# Mutating a nanobody against a four-helix bundle protein

The target is a four-helix bundle protein from an unclassified Microcoleus, possibly one domain of it: MSHREQYIWQRGIYLCQLCYELTKSFHPSELYGITSQIRCASVSIPANIAEGYGRVTRQEYIRYLRIALGSLRELDTHLVISEKVGFAAL

The starting nanobody, numbered sequentially along its chain, is: EVQLVESGGGLVQPGGSLRLSCAASGSTSALSILAWYRQAPGKGRELVAGIYGIAIIKYADSVKGRFTISRDNAKNTLYLQMNSLRPEDTAVYYCAFEDIVPLGPGPSEYWGQGTLVTVSS

Folding the sequences together gives this model.
Amino acid sequence: MSHREQYIWQRGIYLCQLCYELTKSFHPSELYGITSQIRCASVSIPANIAEGYGRVTRQEYIRYLRIALGSLRELDTHLVISEKVGFAAL
Amino acid sequence: EVQLVESGGGLVQPGGSLRLSCAASGSTSALSILAWYRQAPGKGRELVAGIYGIAIIKYADSVKGRFTISRDNAKNTLYLQMNSLRPEDTAVYYCAFEDIVPLGPGPSEYWGQGTLVTVSS
Repeated sequence: MSHREQYIWQRGIYLCQLCYELTKSFHPSELYGITSQIRCASVSIPANIAEGYGRVTRQEYIRYLRIALGSLRELDTHLVISEKVGFAAL
Repeated sequence: EVQLVESGGGLVQPGGSLRLSCAASGSTSALSILAWYRQAPGKGRELVAGIYGIAIIKYADSVKGRFTISRDNAKNTLYLQMNSLRPEDTAVYYCAFEDIVPLGPGPSEYWGQGTLVTVSS
């Protein structure tokens, strides 16, 4: 695992921490709504980065990074929605 | 591609105020760090204030209580309100935009050209 791959994984973990910190302030009625969606998408990012590191072929490695990128884009959408409906400021 | 343009710098007396603006062109993400850095003569670049993701704001200890970072998503603009300015705040101020998780192609951080703030009597 290269220094860059370690860095990207660590940044994914950091993003999860930010998302958990942010969603602590969300109304409890959203615990199983947008709060859950944000947290789930956020943990998927470093999980798929790490899964890619365990792959033998570069093609499989890239596939898992693409899955992580998809979760990143999903998370971004959830956060934009949270701001537009007034749960968070962006 | 994101381009950042700072404005609002100038010469001000100690105790005065300035408001810096950073206009961003291009698409920005909720998953970015938006920050102001400064660099005084003979010193390295230091973080002044940052917005981390949606709502987490951090300040350098030397500016807490005097500076306020904010953003206007409709105008795609980052602001730094600087009050109670001191001679030691004299520096070139830069805005920066950085992906929190740099998975995409292309640059993962962008910097403006800088705007000079001089605090002097």

All structures and binding effects described here are computed, and none has been measured.

## Leu31Trp

Leu31, in the binder's CDR1, rests against target Leu15, Leu72, Leu75, Asp76 and Leu79. What happens if it becomes tryptophan?

The predicted effect is negative, so the starting design remains the running best. Trp31 keeps the leucine contacts and reaches target Cys19, but loses Asp76. The ring may be too bulky to sit comfortably here.

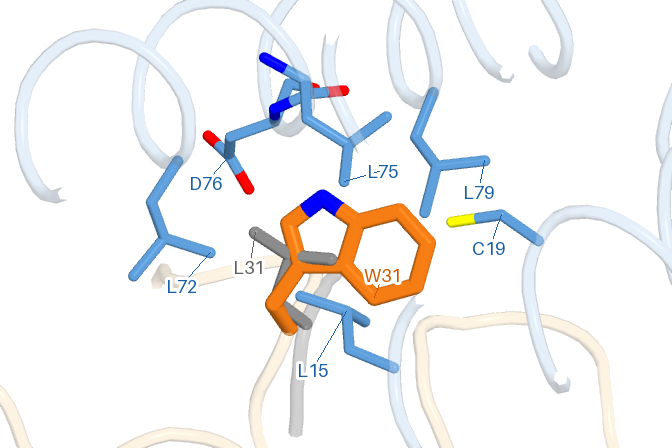
Leu31Trp among target Leu15, Cys19, Leu72, Leu75, Asp76 and Leu79, with the old side chain gray, the new one orange and target residues blue. These views use one predicted model apiece and draw its polar contacts as dashes; the text counts only contacts that most of the models share.

## Leu34Met and Asp99Tyr

Neither Leu34 in CDR1 nor Asp99 in CDR3 has a steady target contact. Does mutating them matter?

This design scores above the start, and both mutations carry forward. Met34 makes no steady contact and Tyr99 only grazes target Arg11. Elsewhere, binder Glu98 gains a salt bridge to Arg11, while Ile51 and Ile57 replace Ile54 against target Leu90. The benefit may be indirect, and neither mutation can be credited alone.

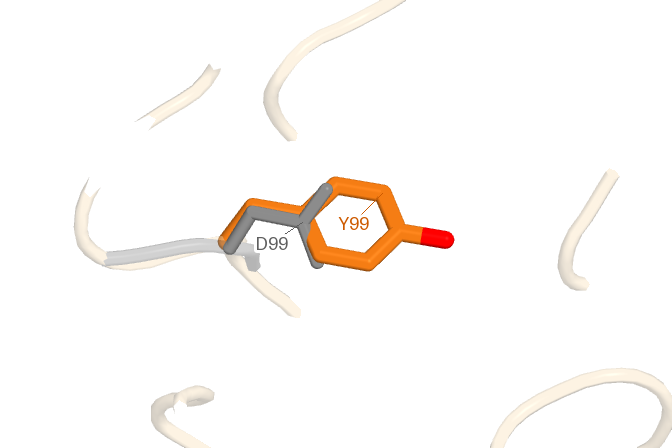
Asp99Tyr, with no target residue near enough to be drawn.

## Ile54Leu

In CDR2, Ile54 touches target Leu22, Leu79, Glu83 and Ala88. How does its isomer leucine compare?

By the model, this design is less likely to bind than the running best. Leu54 touches just target Leu79 and Leu90, and binder Ile51 and Ile57 lose Leu90. Isoleucine's branch near the backbone probably fits this spot better.

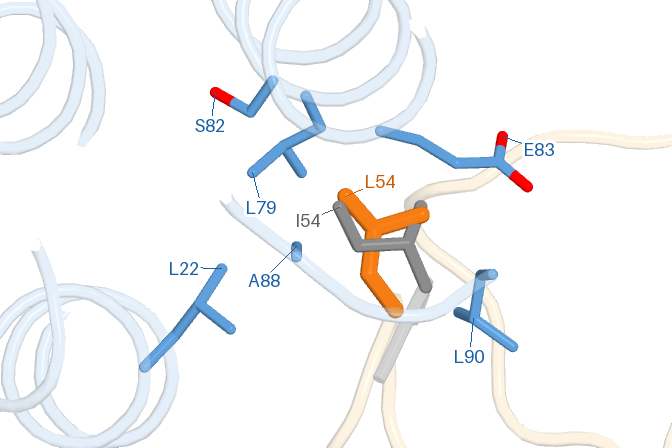
Ile54Leu beside target Leu22, Leu79, Glu83, Ala88 and Leu90.

## Leu31Gly and Ile57Phe

Binder Leu31 sits in the target's leucine patch, and Ile57 in CDR2 touches target Leu90. What do glycine and phenylalanine do in their places?

The predicted effect is strongly negative. Gly31 only brushes target Leu72 and Asp76, Phe57 has no steady contact, and the pose shifts, breaking binder Ala30's backbone hydrogen bond to Asp76. Lost hydrophobic packing is a likely cause, though either mutation could contribute.

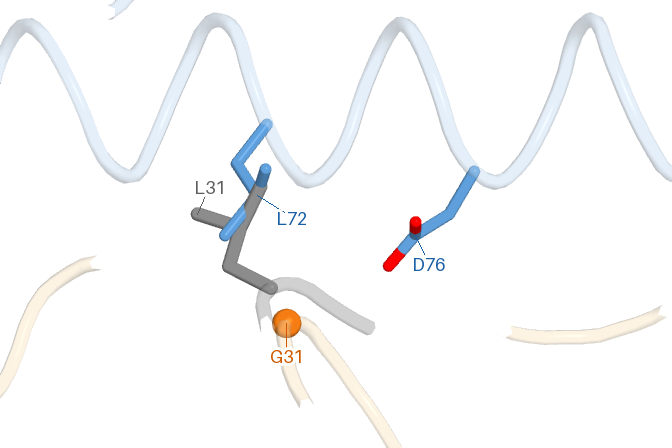
Leu31Gly near target Leu72 and Asp76, with the old binder laid onto the new pose.

## Ala30Gly and Ile100Leu

The backbone of CDR1's Ala30 hydrogen-bonds to target Asp76. That of CDR3's Ile100 bonds to target Arg11, while its side chain touches Leu15. How does the design respond to trimming one and reshaping the other?

It scores below the running best. Gly30 loses its hydrogen bond, and Leu100 keeps its own but trades target Leu15 for Tyr14. A more flexible CDR1 or altered CDR3 packing could be responsible.

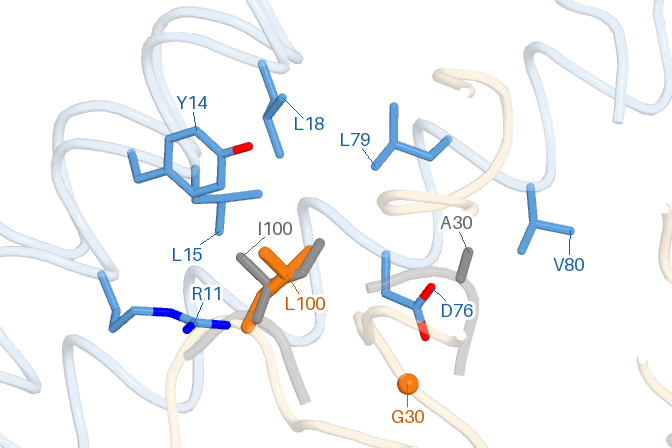
Ala30Gly and Ile100Leu with target Arg11, Tyr14, Leu15, Leu18, Asp76 and Leu79.

## Pro102Asn

Pro102 in CDR3 leans on target Arg11. What follows from putting asparagine there?

The predicted effect is positive, and Asn102 joins the running best. It makes only glancing contact with target Arg4 and Ile8, so contacts do not explain the gain. Removing proline's backbone restriction may let the loop settle.

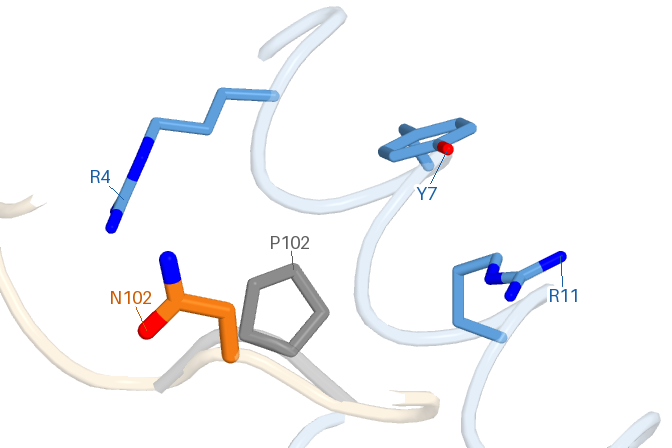
Pro102Asn near target Arg4, Tyr7 and Arg11.

## Ile100Asp

Binder Ile100 now touches target Leu15 and Leu18 and keeps its backbone bond to Arg11. How does aspartate fare near that arginine?

The design is much less likely to bind, by the model, which finds no reliable pose. Placing a charge against the leucines probably costs more than attraction to Arg11 can repay.

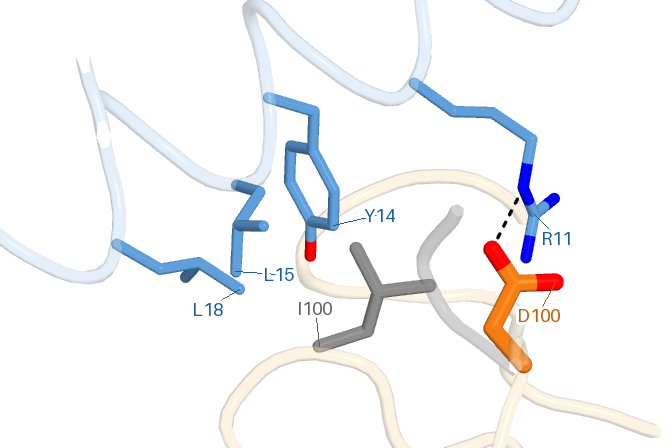
Ile100Asp with target Arg11, Tyr14, Leu15 and Leu18.

## Ile100Arg

What about a positive charge in place of binder Ile100, beside the same target leucines and Arg11?

This design scores far below the running best, and its placement on the target is uncertain. With both charges disfavored, the position appears to need a nonpolar side chain.

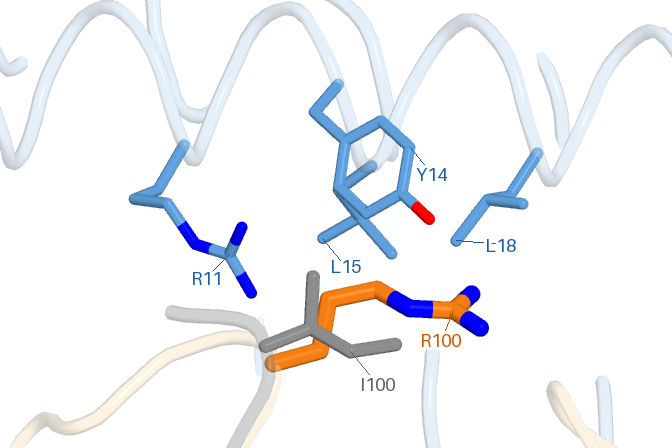
Ile100Arg laid onto the earlier design's pose, near target Arg11, Tyr14, Leu15 and Leu18.

## Leu31Ile and Ile100Leu

Binder Leu31 touches the leucine patch and target Asp76, while Ile100 touches target Leu15 and Leu18. What if they exchange identities?

The predicted effect is negative. Ile31 keeps the same partners, but Leu100 again leaves target Leu15 for Tyr14. That makes position 100 the likelier cause, although this pair cannot establish it.

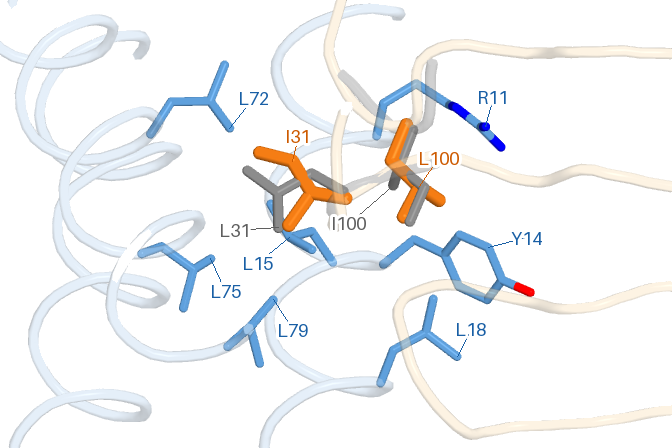
Leu31Ile and Ile100Leu with target Arg11, Tyr14, Leu15, Leu18, Leu72, Leu75 and Leu79.

## Ile51Thr and Leu103Val

Ile51 in CDR2 meets target Leu90, and Leu103 in CDR3 lies against target Ile49, Ala68 and Leu69. How do smaller residues perform?

By the model, binding becomes much less likely. Thr51 has no steady contact, and Val103 retains only target Leu69. Thinner hydrophobic packing at either or both sites probably accounts for the drop.

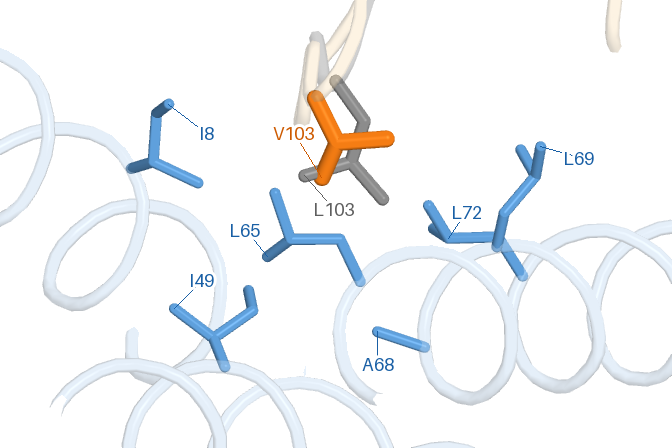
Leu103Val near target Ile8, Ile49, Leu65, Ala68, Leu69 and Leu72.

## Leu103Arg

What does arginine do where binder Leu103 meets target Ile49, Ala68 and Leu69?

The predicted effect is strongly negative, and no dependable pose emerges. These nonpolar neighbors offer a charge no partner, which suggests that the site needs hydrophobic character as well as reach.

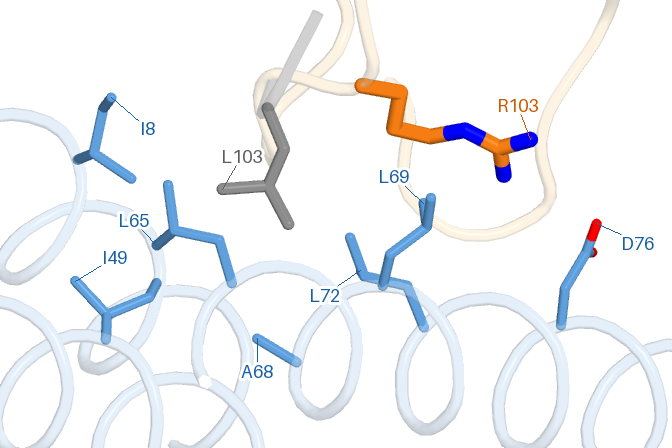
Leu103Arg laid onto the earlier design's pose, near target Ile49, Leu65, Ala68, Leu69 and Leu72.

## Ile33Glu

Ile33 in CDR1 lightly contacts target Arg11 and Tyr14. What does glutamate bring?

The design scores far below the running best, even though Glu33 forms a salt bridge with Arg11. Binder Ala30, Ile51 and Ile54 lose target Leu79, Leu90 and Glu83, respectively. Stripping water from the new charge and disturbing nearby loops may outweigh the bridge.

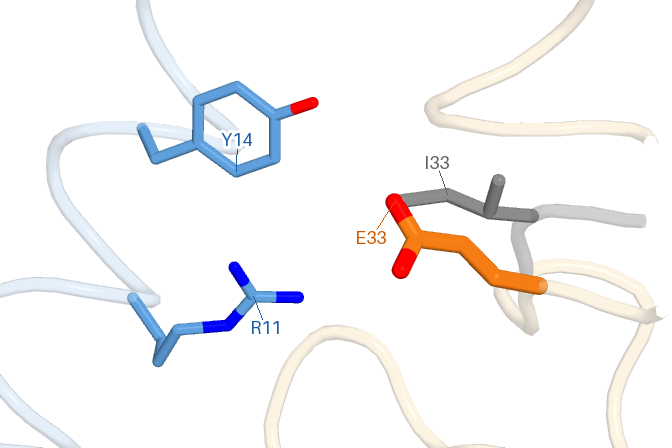
Ile33Glu beside target Arg11 and Tyr14.

## Gly53Leu

Gly53 in CDR2 makes no steady target contact. What happens when it gains a leucine side chain?

This design is more likely to bind, by the model, and becomes the running best. Leu53 nestles against target Leu18, Cys19, Leu22 and Leu79. Binder Tyr52 gains target Leu18, although Leu31 loses Leu15. The leucine probably fills a hydrophobic space that glycine left empty.

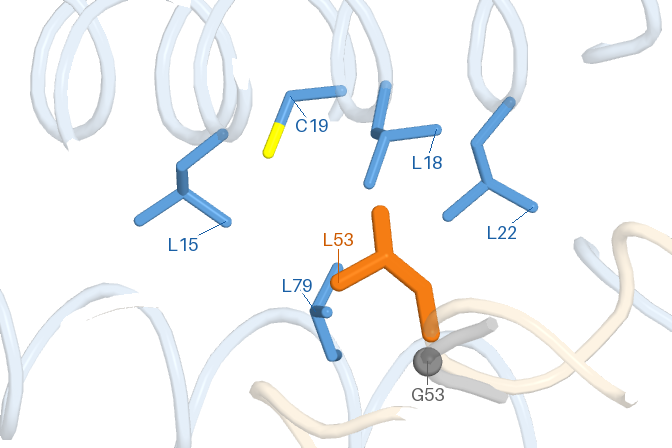
Gly53Leu among target Leu15, Leu18, Cys19, Leu22 and Leu79.

## Leu31Ile

Binder Leu31 now touches target Leu72, Leu75, Asp76 and Leu79. How does isoleucine do on its own?

The predicted effect is about neutral, and Leu31 stays. Ile31 gains target Leu15 and gives up Leu79, apparently an even trade. This adds suspicion that Leu100 caused the earlier exchange's decline, though the surrounding design has changed.

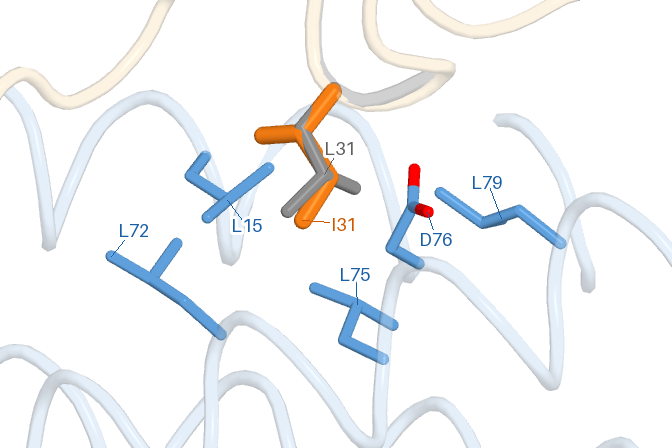
Leu31Ile with target Leu15, Leu72, Leu75, Asp76 and Leu79.

## Ala30Leu and Leu53Ala

Binder Ala30 bonds to target Asp76 and touches Leu79, while Leu53 contacts target Leu18, Cys19, Leu22 and Leu79. What if the bulk moves from position 53 to 30?

The result scores below the running best. Leu30 keeps its contacts and adds target Val80, but Ala53 only skims Leu18 and Leu22. Binder Arg71 also loses its salt bridge to target Glu83. Reopening the space at 53 is a plausible cause, though Leu30's effect is not isolated.

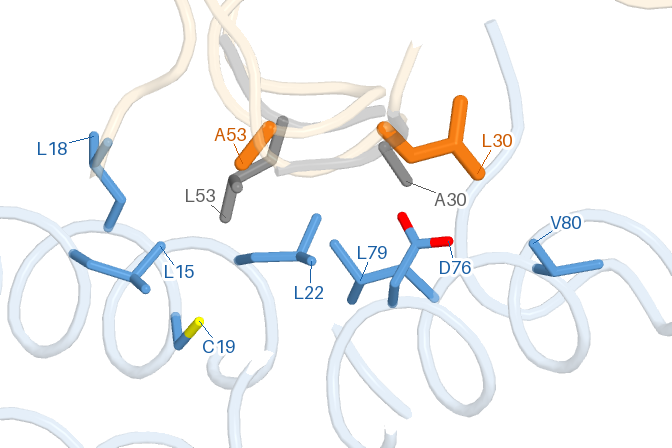
Ala30Leu and Leu53Ala with target Leu18, Cys19, Leu22, Asp76, Leu79 and Val80.

## Leu31Arg and Ile100Gln

Binder Leu31 lies among leucines beside target Asp76, and Ile100 touches target Leu15 and bonds to Arg11. How do polar replacements fare?

The predicted effect is strongly negative. Arg31 forms a salt bridge and a backbone hydrogen bond with Asp76 but loses target Leu75 and Leu79. Gln100 keeps its contacts and adds target Tyr14. Both put polar groups against nonpolar surface, which is probably costly.

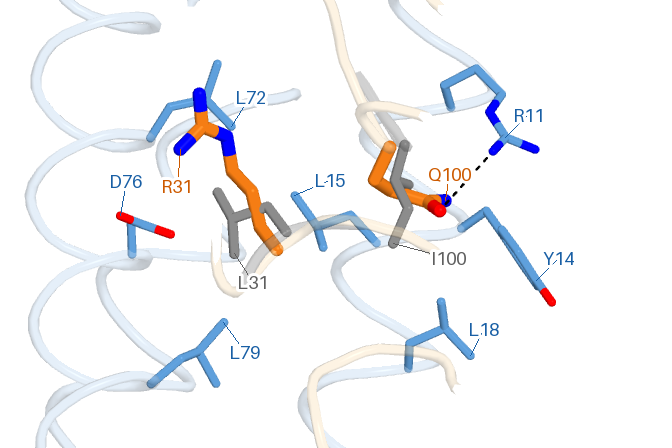
Leu31Arg and Ile100Gln with target Arg11, Tyr14, Leu15, Leu72, Asp76 and Leu79.

## Leu31Met and Ile56Gly

Binder Leu31 occupies the leucine patch, and Ile56 in CDR2 covers target Leu18, Glu21 and Leu22. What comes of methionine and glycine here?

By the model, this design is far less likely to bind. Met31 keeps leucine's partners and adds target Leu15. Gly56 has no steady contact, and binder Leu53 loses target Leu22. The missing side chain at 56 looks the likelier cause, though it is not tested alone.

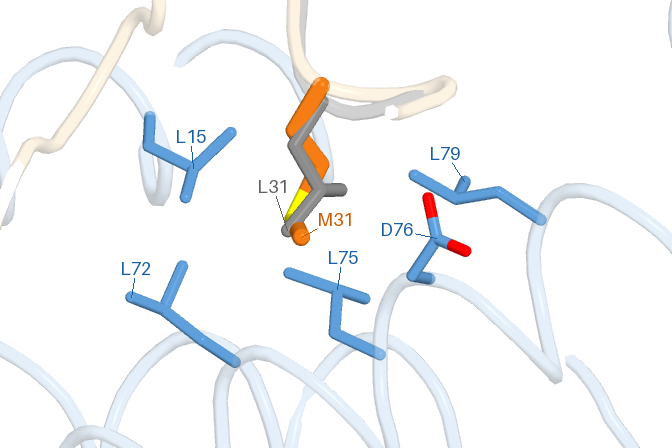
Leu31Met among target Leu15, Leu72, Leu75, Asp76 and Leu79.

## Ser29Asn and Ile100Arg

Ser29 in CDR1 grazes target Asp76, while binder Ile100 touches target Leu15 and bonds to Arg11. How does arginine at 100 behave alongside asparagine at 29?

The design scores far below the running best. Asn29 rests against Asp76. Arg100 keeps the backbone bond and touches target Tyr14 and Leu15, but its charge lies close to Arg11's. Repulsion may add to the cost of a charge on nonpolar surface, in keeping with the earlier Ile100Arg design.

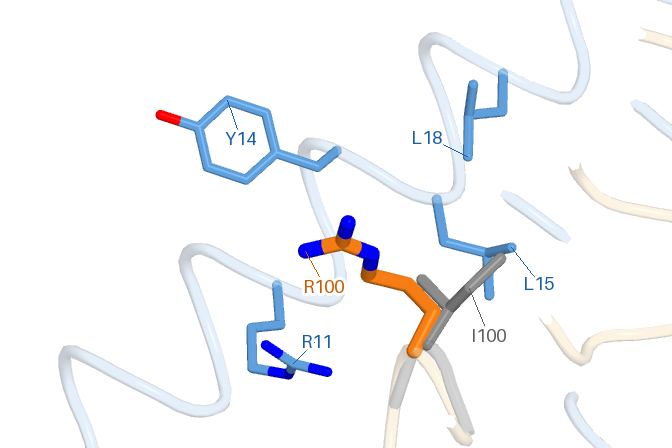
Ile100Arg beside target Arg11, Tyr14, Leu15 and Leu18.

## Leu31Arg

What does arginine alone do in place of binder Leu31, which touches target Leu72, Leu75, Asp76 and Leu79?

The predicted effect is negative. Arg31 again bridges to Asp76 while losing Leu75 and Leu79, apparently a poor trade. The decline is smaller than with Ile100Gln included, suggesting that glutamine carries its own cost.

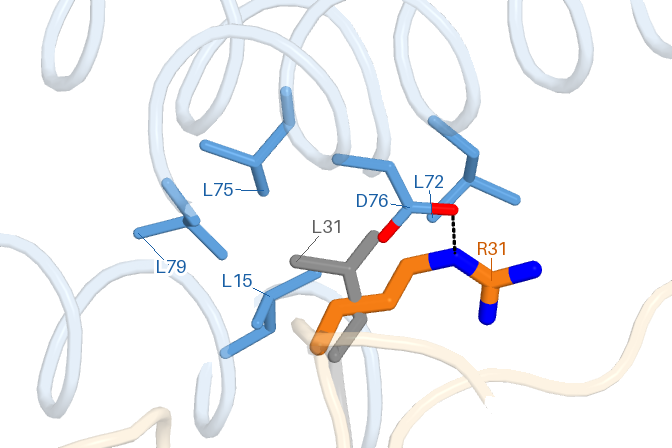
Leu31Arg with target Leu15, Leu72, Leu75, Asp76 and Leu79.

## The overall best design

The best design carries Leu34Met, Gly53Leu, Asp99Tyr and Pro102Asn. It scores far above the start, and its predicted interface is confident.

Its sequence is: EVQLVESGGGLVQPGGSLRLSCAASGSTSALSIMAWYRQAPGKGRELVAGIYLIAIIKYADSVKGRFTISRDNAKNTLYLQMNSLRPEDTAVYYCAFEYIVNLGPGPSEYWGQGTLVTVSS

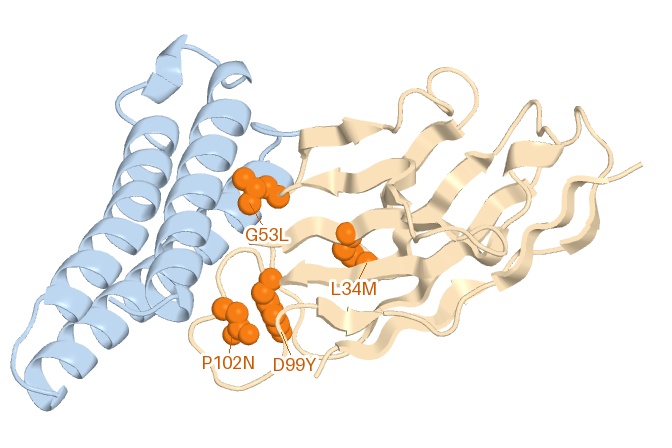
The whole final complex, with the target pale blue, the binder pale orange and side chains that differ from the start as orange spheres.

## What this target wants from a binder

The predictions favor well-fitted aliphatic side chains along the target's leucine-rich helices. Binder position 31 suits leucine or isoleucine against target Leu72 and Leu75. In CDR2, Leu53, Ile54 and Ile56 together cover target Leu18, Leu22 and Leu79, while Ile51 and Ile57 meet Leu90. In CDR3, Ile100 and Val101 contact target Leu15, and Leu103 reaches Ala68, Leu69 and Leu72. Position 102 does better with asparagine than proline.

Modelled polar contacts accompany this packing. The binder's backbone at 30 and 100 bonds to target Asp76 and Arg11, respectively. Binder Glu98 pairs with Arg11, and framework Arg71 and Asn73 engage target Glu83.

The predictions disfavor the charges tried at binder positions 31, 33, 100 and 103, even where a salt bridge forms. They also count against tryptophan at 31, leucine at 54 and, with less certainty, leucine at 100 or shrinking the hydrophobic side chains that carry the interface.